# Side-chain swaps in a nanobody against a rhodanese domain-containing protein

The target is a rhodanese domain-containing protein from Pseudomonadota.

Target sequence: MSCFHRLHVELMGKSNPQVCGVSRLTAEPISIGARQAWSLMQAETSAKLIDTRSTVEYVMIGHPQGAVHIPWQDDPDWACNPRFTEDIQSLIADDEDKTDGGHSPPILLICRCGERSLEAGKRLMADGLENVYNVESGFEGPLDDKRQRSSVSGWRFDGLPWQQF

Starting nanobody, numbered sequentially along the chain: QVQLQESGGGLVQAGGSLRLSCAASGTTVSTNAMGWYRQAPGKEREFVATILRGGSTYYADSVKGRFTISRDNAKNTVYLQMNSLKPEDTAVYYCAVLIEGPRREMYWGQGTQVTVSS

Structure prediction before any mutation:
């Protein structure tokens, strides 16, 4: 299932669809569907859903219920977030009474349609984090033949809880 | 304590203009994402416009070309210039701030009524 990148390129200005320097040999996060991600969050109280989209997407389009916003790329320069792994590690450390068993909590990454969060997940794994998932088709899902989203797959297509605040 | 105070609402005829103001205290408008949302009677609150930390602006399609968001960092104030107003723009308008940080929080003003008569 392909994410159509035209709006992503426009949000990044004149930047091409460059990947933020993550090696092709980096282990990939586990692919997970949006319904499976929601079920995992209900079953594992330590699980963290991370919305990796830009601030404008988070505020304008809306976002999954329960998601923590840690953007992978954002205004003004759309560079890869140099604090991405550090901010996620801080989030996990702040939730200390859920992780005293010595296992890593599930980290579930979501973006618009699954591509940015795949690259963000590769960064986390390259930095040593485990138990990382990428939510397939993301929040809005890919464009269909009529250039509409949320008509084929994704968090909103699946009818999962989401909010604009 | 973050507080947002909207002003500038009122009654205006279709085709007219209004400028809304949002004075912020307890936070800085230049270091956070600021926005305007609106809620018409019987409808859900909807996004209108945002100005991001870097100065980039974004608009809902229904207001593009008619509304302009801006800020005055010295006055710690955000504005919404609303031109070519339509009866469909009638709503309570809310200023909002999304506080930057690892646990982002949204704060809202109390709202200001805008009524556009035909």
């Amino acid at each position: 299932m392909s994410c159509f990148h035209r709006l992503h390129v426009e949000l990044m200005g004149k930047s091409n669809p460059q990947v933020c320097g993550v090696s092709r040999l980096t282990a990939e996060p586990i692919s997970i569907g949006a319904r499976q991600a929601w079920s995992l969050m209900q079953a594992e109280t330590s699980a963290k859903l991370i919305d990796t989209r830009s601030t404008v997407e988070y505020v304008m389009i809306g976002h999954p219920q329960g998601a923590v916003h840690i953007p992978w790329q954002d205004d003004p320069d759309w560079a890869c977030n140099p604090r991405f792994t550090e901010d996620i590690q801080s989030l996990i450390a702040d939730d200390e009474d859920k992780t005293d068993g010595g296992h890593s909590p599930p980290i579930l990454l979501i973006c618009r349609c699954g591509e940015r969060s795949l690259e963000a997940g590769k960064r986390l794994m390259a930095d040593g984090l485990e138990n990382v998932y990428n939510v397939e088709s993301g929040f809005e899902g890919p464009l269909d033949d009529k250039r509409q989203r949320s008509s084929v797959s994704g968090w909103r297509f699946d009818g999962l809880p989401w909010q604009q605040f | 304590q973050v507080q947002l105070q909207e002003s500038g609402g009122g009654l205006v005829q279709a085709g007219g203009s209004l400028r809304l103001s949002c004075a912020a205290s307890g936070t800085t408008v230049s270091t956070n994402a600021m926005g305007w949302y609106r809620q018409a009677p019987g409808k859900e609150r909807e996004f209108v416009a945002t100005i991001l930390r870097g100065g980039s602006t974004y608009y809902a399609d229904s207001v593009k070309g008619r509304f302009t968001i801006s800020r005055d960092n010295a006055k710690n104030t955000v504005y919404l210039q609303m031109n070519s107003l339509k009866p469909e723009d009638t709503a309570v308008y809310y200023c909002a701030v999304l506080i930057e940080g690892p646990r982002r929080e949204m704060y809202w003003g109390q709202g200001t009524q805008v009524t556009v008569s035909s």

Nothing here has been measured in a lab: all structures and effects on binding are computed predictions.

## Y58G

The first candidate, Y58G in CDR2, underperforms the starting design, our initial reference, by a wide margin in silico. The binder's Tyr58 rests against Val56 in a target helix. Glycine removes that side chain entirely, and the model cannot place the nanobody reliably, which suggests the ring is an important support.

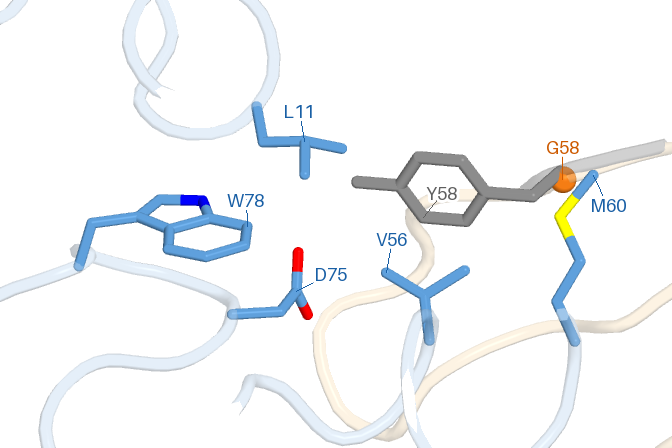
Y58G overlaid on the reference pose, with the old side chain gray, the new residue orange and target residues, including Val56, Met60 and Trp78, blue. Here and below, any dashes link polar atoms that lie close in one sampled model; a bond that most other predictions lack is treated as absent in the text.

## L52F

L52F, also in CDR2, falls far short of the reference in silico. The binder's Leu52 lies against Asp75 in a target loop, but phenylalanine yields no dependable pose. Both are hydrophobic, so the trouble may be the larger, rigid ring.

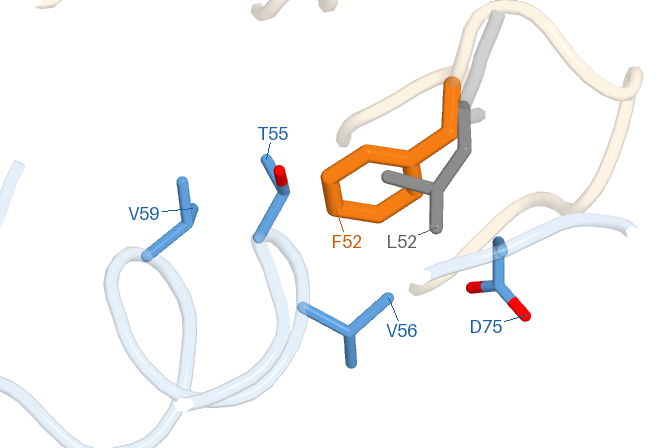
L52F beside target Thr55, Val56, Val59 and Asp75.

## S56Q

With S56Q, the nanobody underperforms heavily in silico. Its CDR2 residue Ser56 hydrogen-bonds to target Asp75. Glutamine can donate hydrogen bonds too, yet no convincing complex emerges, perhaps because its longer side chain overshoots a partner that serine reaches comfortably.

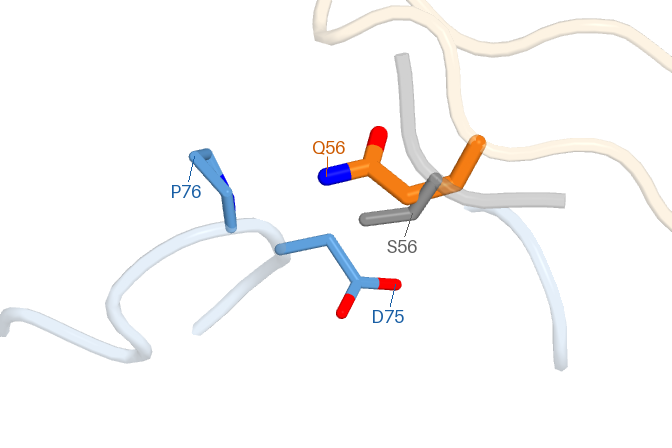
S56Q near target Asp75 and Pro76.

## G54S

G54S outperforms the reference in silico. The binder's Gly54, in CDR2, can only hydrogen-bond to target Asp75 through its backbone. Serine also bonds to Asp75 and adds contact with target Pro76. A small hydroxyl side chain plausibly suits the carboxylate while filling a little spare room. This candidate becomes the reference, and Ser54 is carried forward.

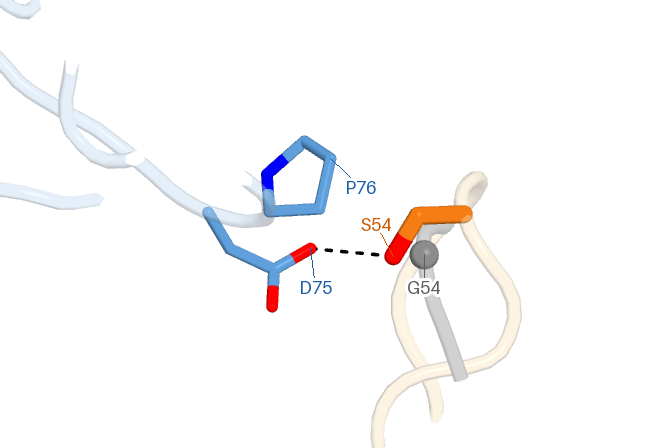
G54S with target Asp75 and Pro76.

## S54R

Swapping the same position again, S54R, underperforms sharply in silico. In place of the binder's Ser54 contacts with target Asp75 and Pro76, there is no trustworthy pose at all. A positive charge looks attractive beside an aspartate, but arginine is probably too large for this spot.

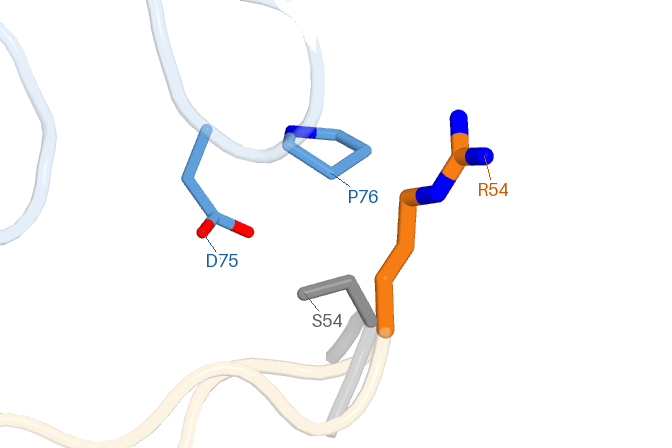
S54R superimposed on the reference pose, by target Asp75 and Pro76.

## S56G

The S56G candidate underperforms the reference in silico. Removing the binder's hydroxyl removes its hydrogen bond to target Asp75, and glycine makes no lasting contact. The binder's Arg104 picks up target Pro71, evidently without making up the loss. Taken with the glutamine result, this points to a need for a short hydrogen-bond donor at position 56.

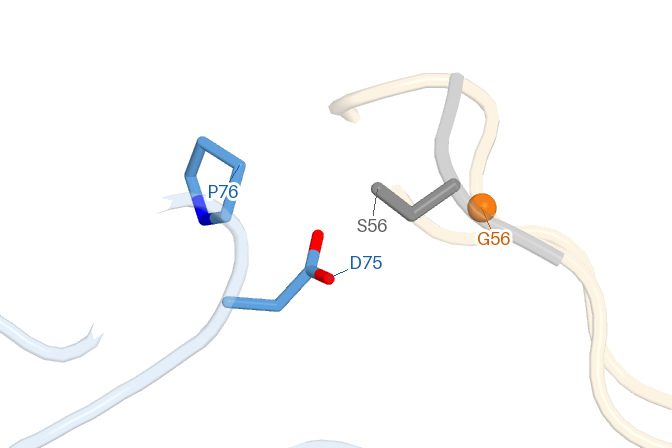
S56G next to target Asp75 and Pro76.

## Y58H

In silico, Y58H also underperforms. Histidine touches target Val56 as tyrosine does, and the binder's Arg104 gains contact with target Pro71. However, the binder's Tyr37 loses target Phe165, and its Ser56 no longer bonds to target Asp75. A smaller, more polar ring seems to hold the nanobody in place less well, though better than no ring.

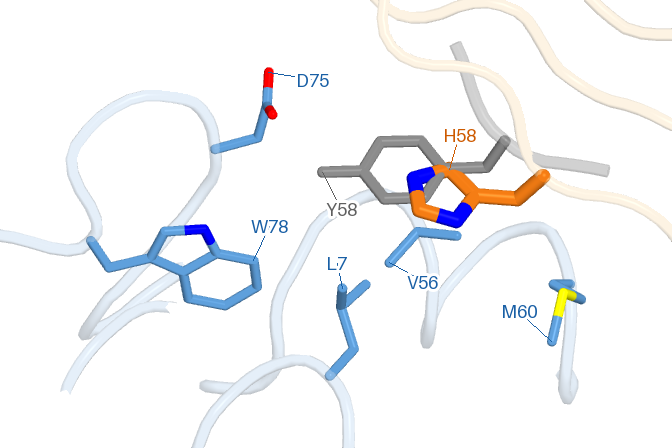
Y58H among target residues including Val56, Met60, Asp75 and Trp78.

## T50S

T50S lands far below the reference in silico. The binder's Thr50, in CDR2, sits against Val59 in a target helix, and with serine the model finds no reliable arrangement. Serine keeps the hydroxyl but drops a methyl group, so nonpolar contact is probably what matters opposite this valine.

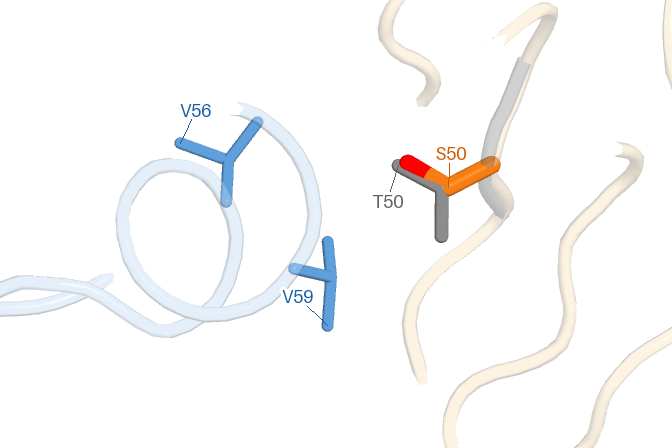
T50S laid over the reference pose, near target Val56 and Val59.

## G101D

Moving to CDR3, G101D underperforms by a large margin in silico. The binder's Gly101 only grazes target His69, yet aspartate leaves the pose unresolved. So faint a contact does not explain the drop. The loop may need glycine's flexibility, or may tolerate the charge poorly.

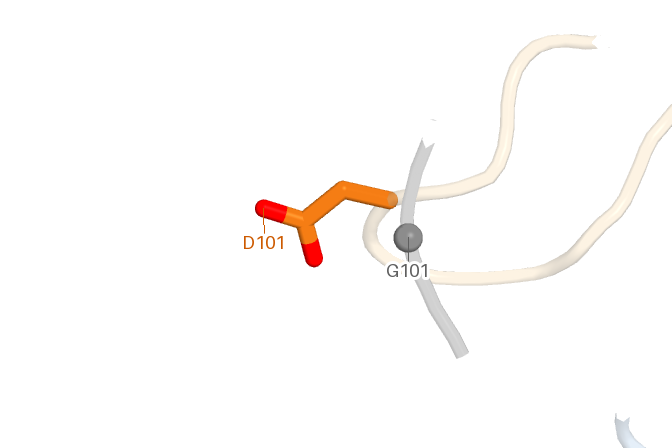
G101D overlaid on the reference pose, with no target residue near enough to draw.

## L98P

Another CDR3 swap, L98P, greatly underperforms in silico. The binder's Leu98 touches the target's own Tyr58 and Phe165, whereas proline meets target Val59 and Met60 in a shifted pose.

The binder's Tyr37 moves its hydrogen bond from the backbone of target Val59 to that of Met60, and trades contact with Phe165 for Met60. Binder Phe47 gains target Ile61, while binder Leu52 loses target Thr55. Proline's shorter reach and constrained backbone may be what unseats the nanobody.

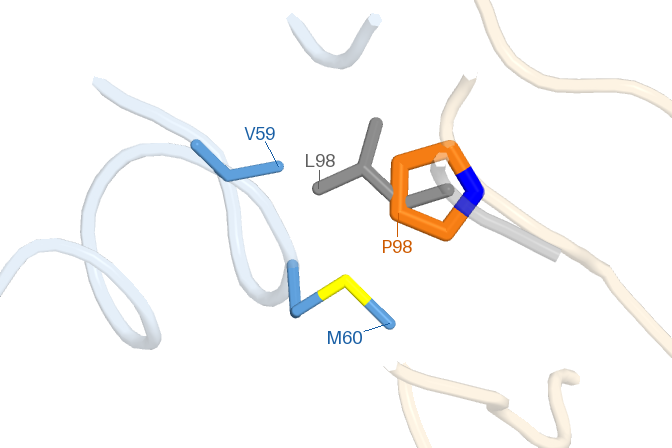
L98P with target Val59 and Met60, the old binder superimposed on the new pose.

## G101W

The reference far outperforms G101W in silico. Where the binder's glycine brushes target His69, tryptophan finds no consistent partner, and the nanobody shifts. Its Tyr37 again leaves target Val59 and Phe165 for Met60, its Thr50 also meets Met60, and its Leu52 loses target Thr55. With two such different replacements faring badly, glycine likely matters for the shape of CDR3.

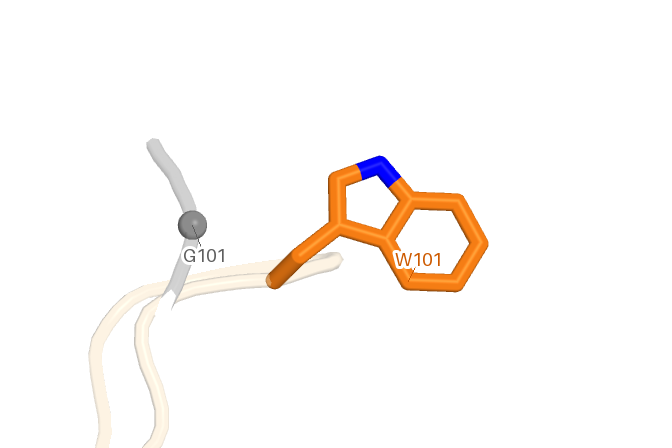
G101W with the old binder overlaid on the new pose and no target residue within drawing range.

## S54T

S54T adds just a methyl group and underperforms severely in silico. Like the binder's serine, threonine hydrogen-bonds to target Asp75 and touches Pro76, so the contacts offer no explanation. One possibility is that a branched side chain strains this part of CDR2, where only glycine and serine have fared well.

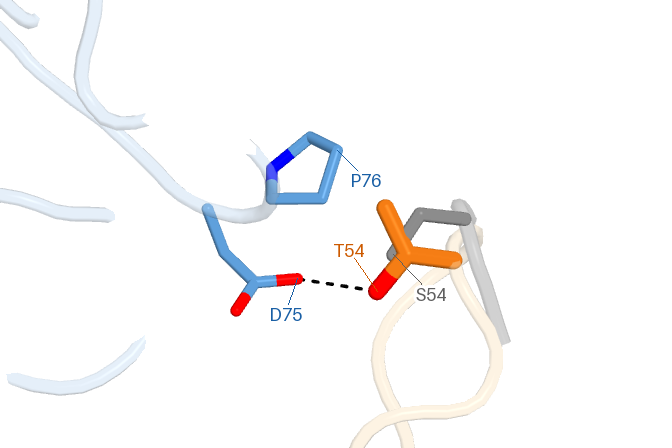
S54T alongside target Asp75 and Pro76.

## Y58R

Y58R trails the reference badly in silico. The binder's tyrosine leans on target Val56, while arginine gives no credible pose. Alongside glycine and histidine, it suggests that the position needs a broad, uncharged aromatic face, which a long, flexible cation cannot supply.

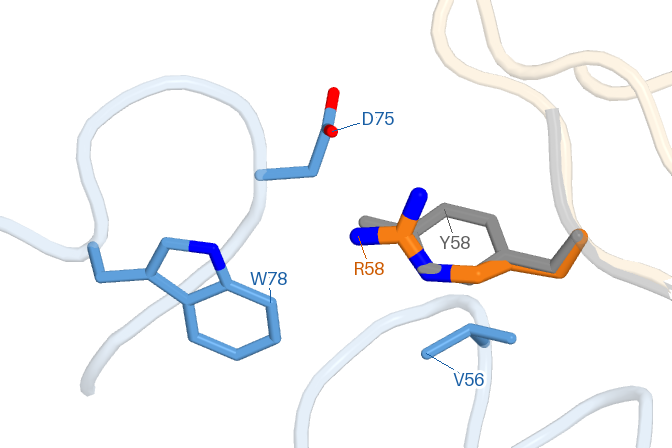
Y58R placed on the reference pose, near target Val56, Asp75 and Trp78.

## T50L

T50L outperforms the reference by a wide margin in silico. Leucine contacts target Val59 as threonine does, but with a larger, wholly nonpolar side chain. The binder's Tyr58 now also reaches target Met60, and its Pro102 meets target Ile70. In exchange, binder Tyr37 gives up its hydrogen bond to the Val59 backbone, and binder Leu98 loses target Tyr58.

Serine, threonine and leucine rank in order of hydrophobicity here, so better nonpolar packing is the likely cause. Leu50 joins Ser54 in the new reference.

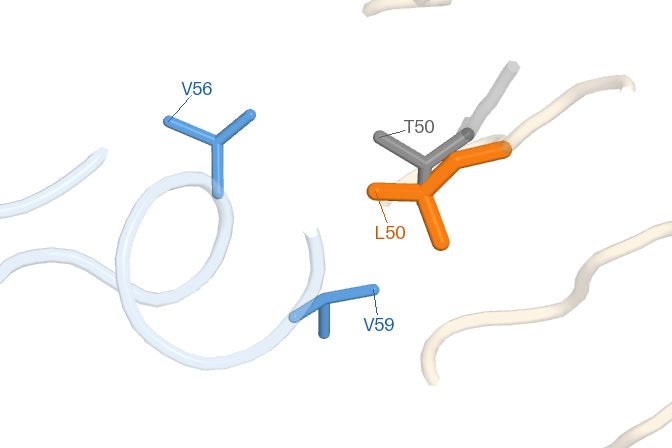
T50L facing target Val56 and Val59.

## M106W

The CDR3 swap M106W underperforms this reference in silico. The binder's Met106 lies against target Phe165, but tryptophan goes to target Val59 as the pose moves. Binder Phe47 also gains Val59, and binder Arg53 forms hydrogen bonds with target Asp75.

Meanwhile, the binder loses its Ser56 bond to Asp75, its Leu98 contact with Phe165 and its Pro102 backbone bond to target His69. The bulky ring probably does not fit where methionine does.

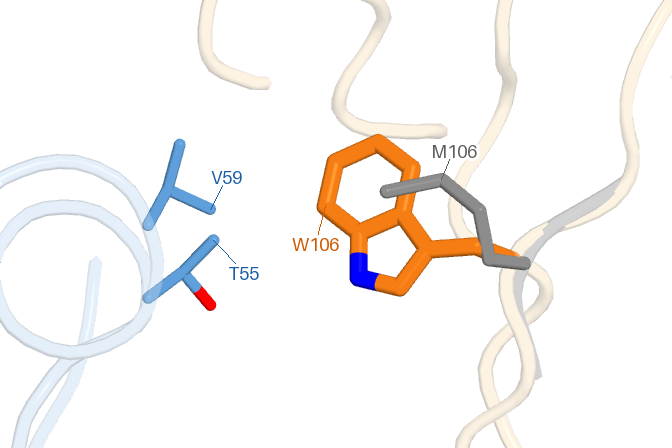
M106W by target Thr55 and Val59, with the old binder laid over the new pose.

## M106I

M106I performs about level with the reference in silico. The binder's isoleucine keeps methionine's contact with target Phe165, suggesting that either medium-sized hydrophobic side chain serves. The reference stays unchanged, with Met106.

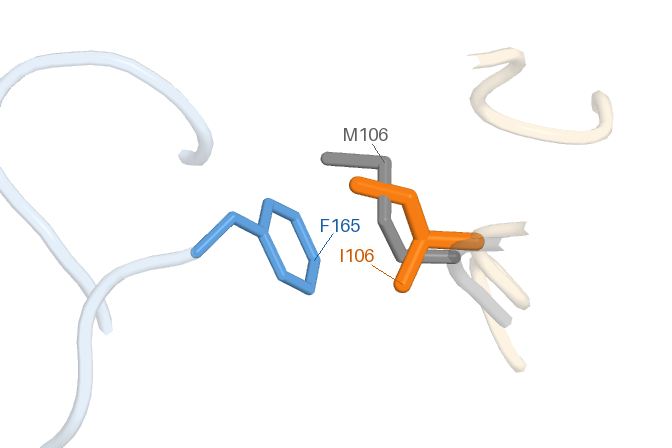
M106I against target Phe165.

## The resulting design

The best design overall carries G54S and T50L. It far outperforms the starting nanobody in silico, and its interface is predicted with confidence.

Final sequence: QVQLQESGGGLVQAGGSLRLSCAASGTTVSTNAMGWYRQAPGKEREFVALILRSGSTYYADSVKGRFTISRDNAKNTVYLQMNSLKPEDTAVYYCAVLIEGPRREMYWGQGTQVTVSS

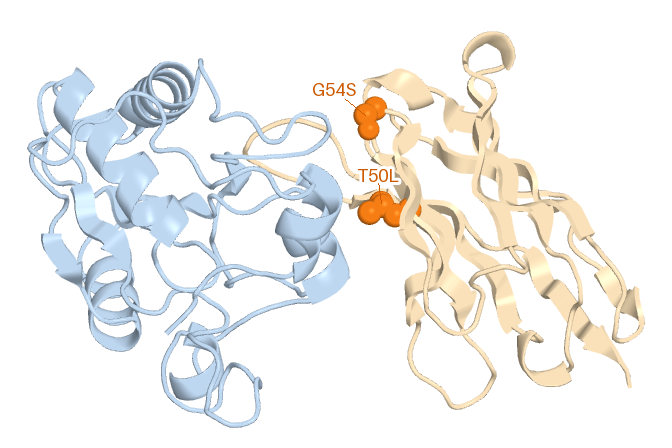
The whole final complex, with the target pale blue, the binder pale orange and the side chains changed from the start as orange spheres.

## What this target wants

The predictions favor nonpolar cover for the target's helical Val56, Val59 and Met60. On the binder, that means leucine at 50 and tyrosine at 58, supported by framework Phe47. Smaller or more polar side chains at 50 and 58 fare worse.

Around target Asp75 and Pro76, they favor small hydrogen-bond donors, namely serine at binder positions 54 and 56. Next to these, binder Leu52 touches target Thr55 and Asp75 and is preferred over phenylalanine.

Target Phe165 gathers the binder's Tyr37, Leu98, Met106 and Trp108. Position 106 appears to want a medium-sized hydrophobic residue, either methionine or isoleucine.

CDR3 supplies polar contacts too. The binder's Pro102 pairs backbone to backbone with target His69, its Arg103 forms a salt bridge with target Asp95, and its Arg104 hydrogen-bonds to target Thr55 and His69. These positions were not swapped, so their individual worth is unknown.

The predictions argue against extra bulk at binder positions 52, 54 and 56, even a methyl group on Ser54, and against tryptophan at 106. They also favor keeping Gly101 and avoiding proline at 98, probably to preserve the shape of CDR3.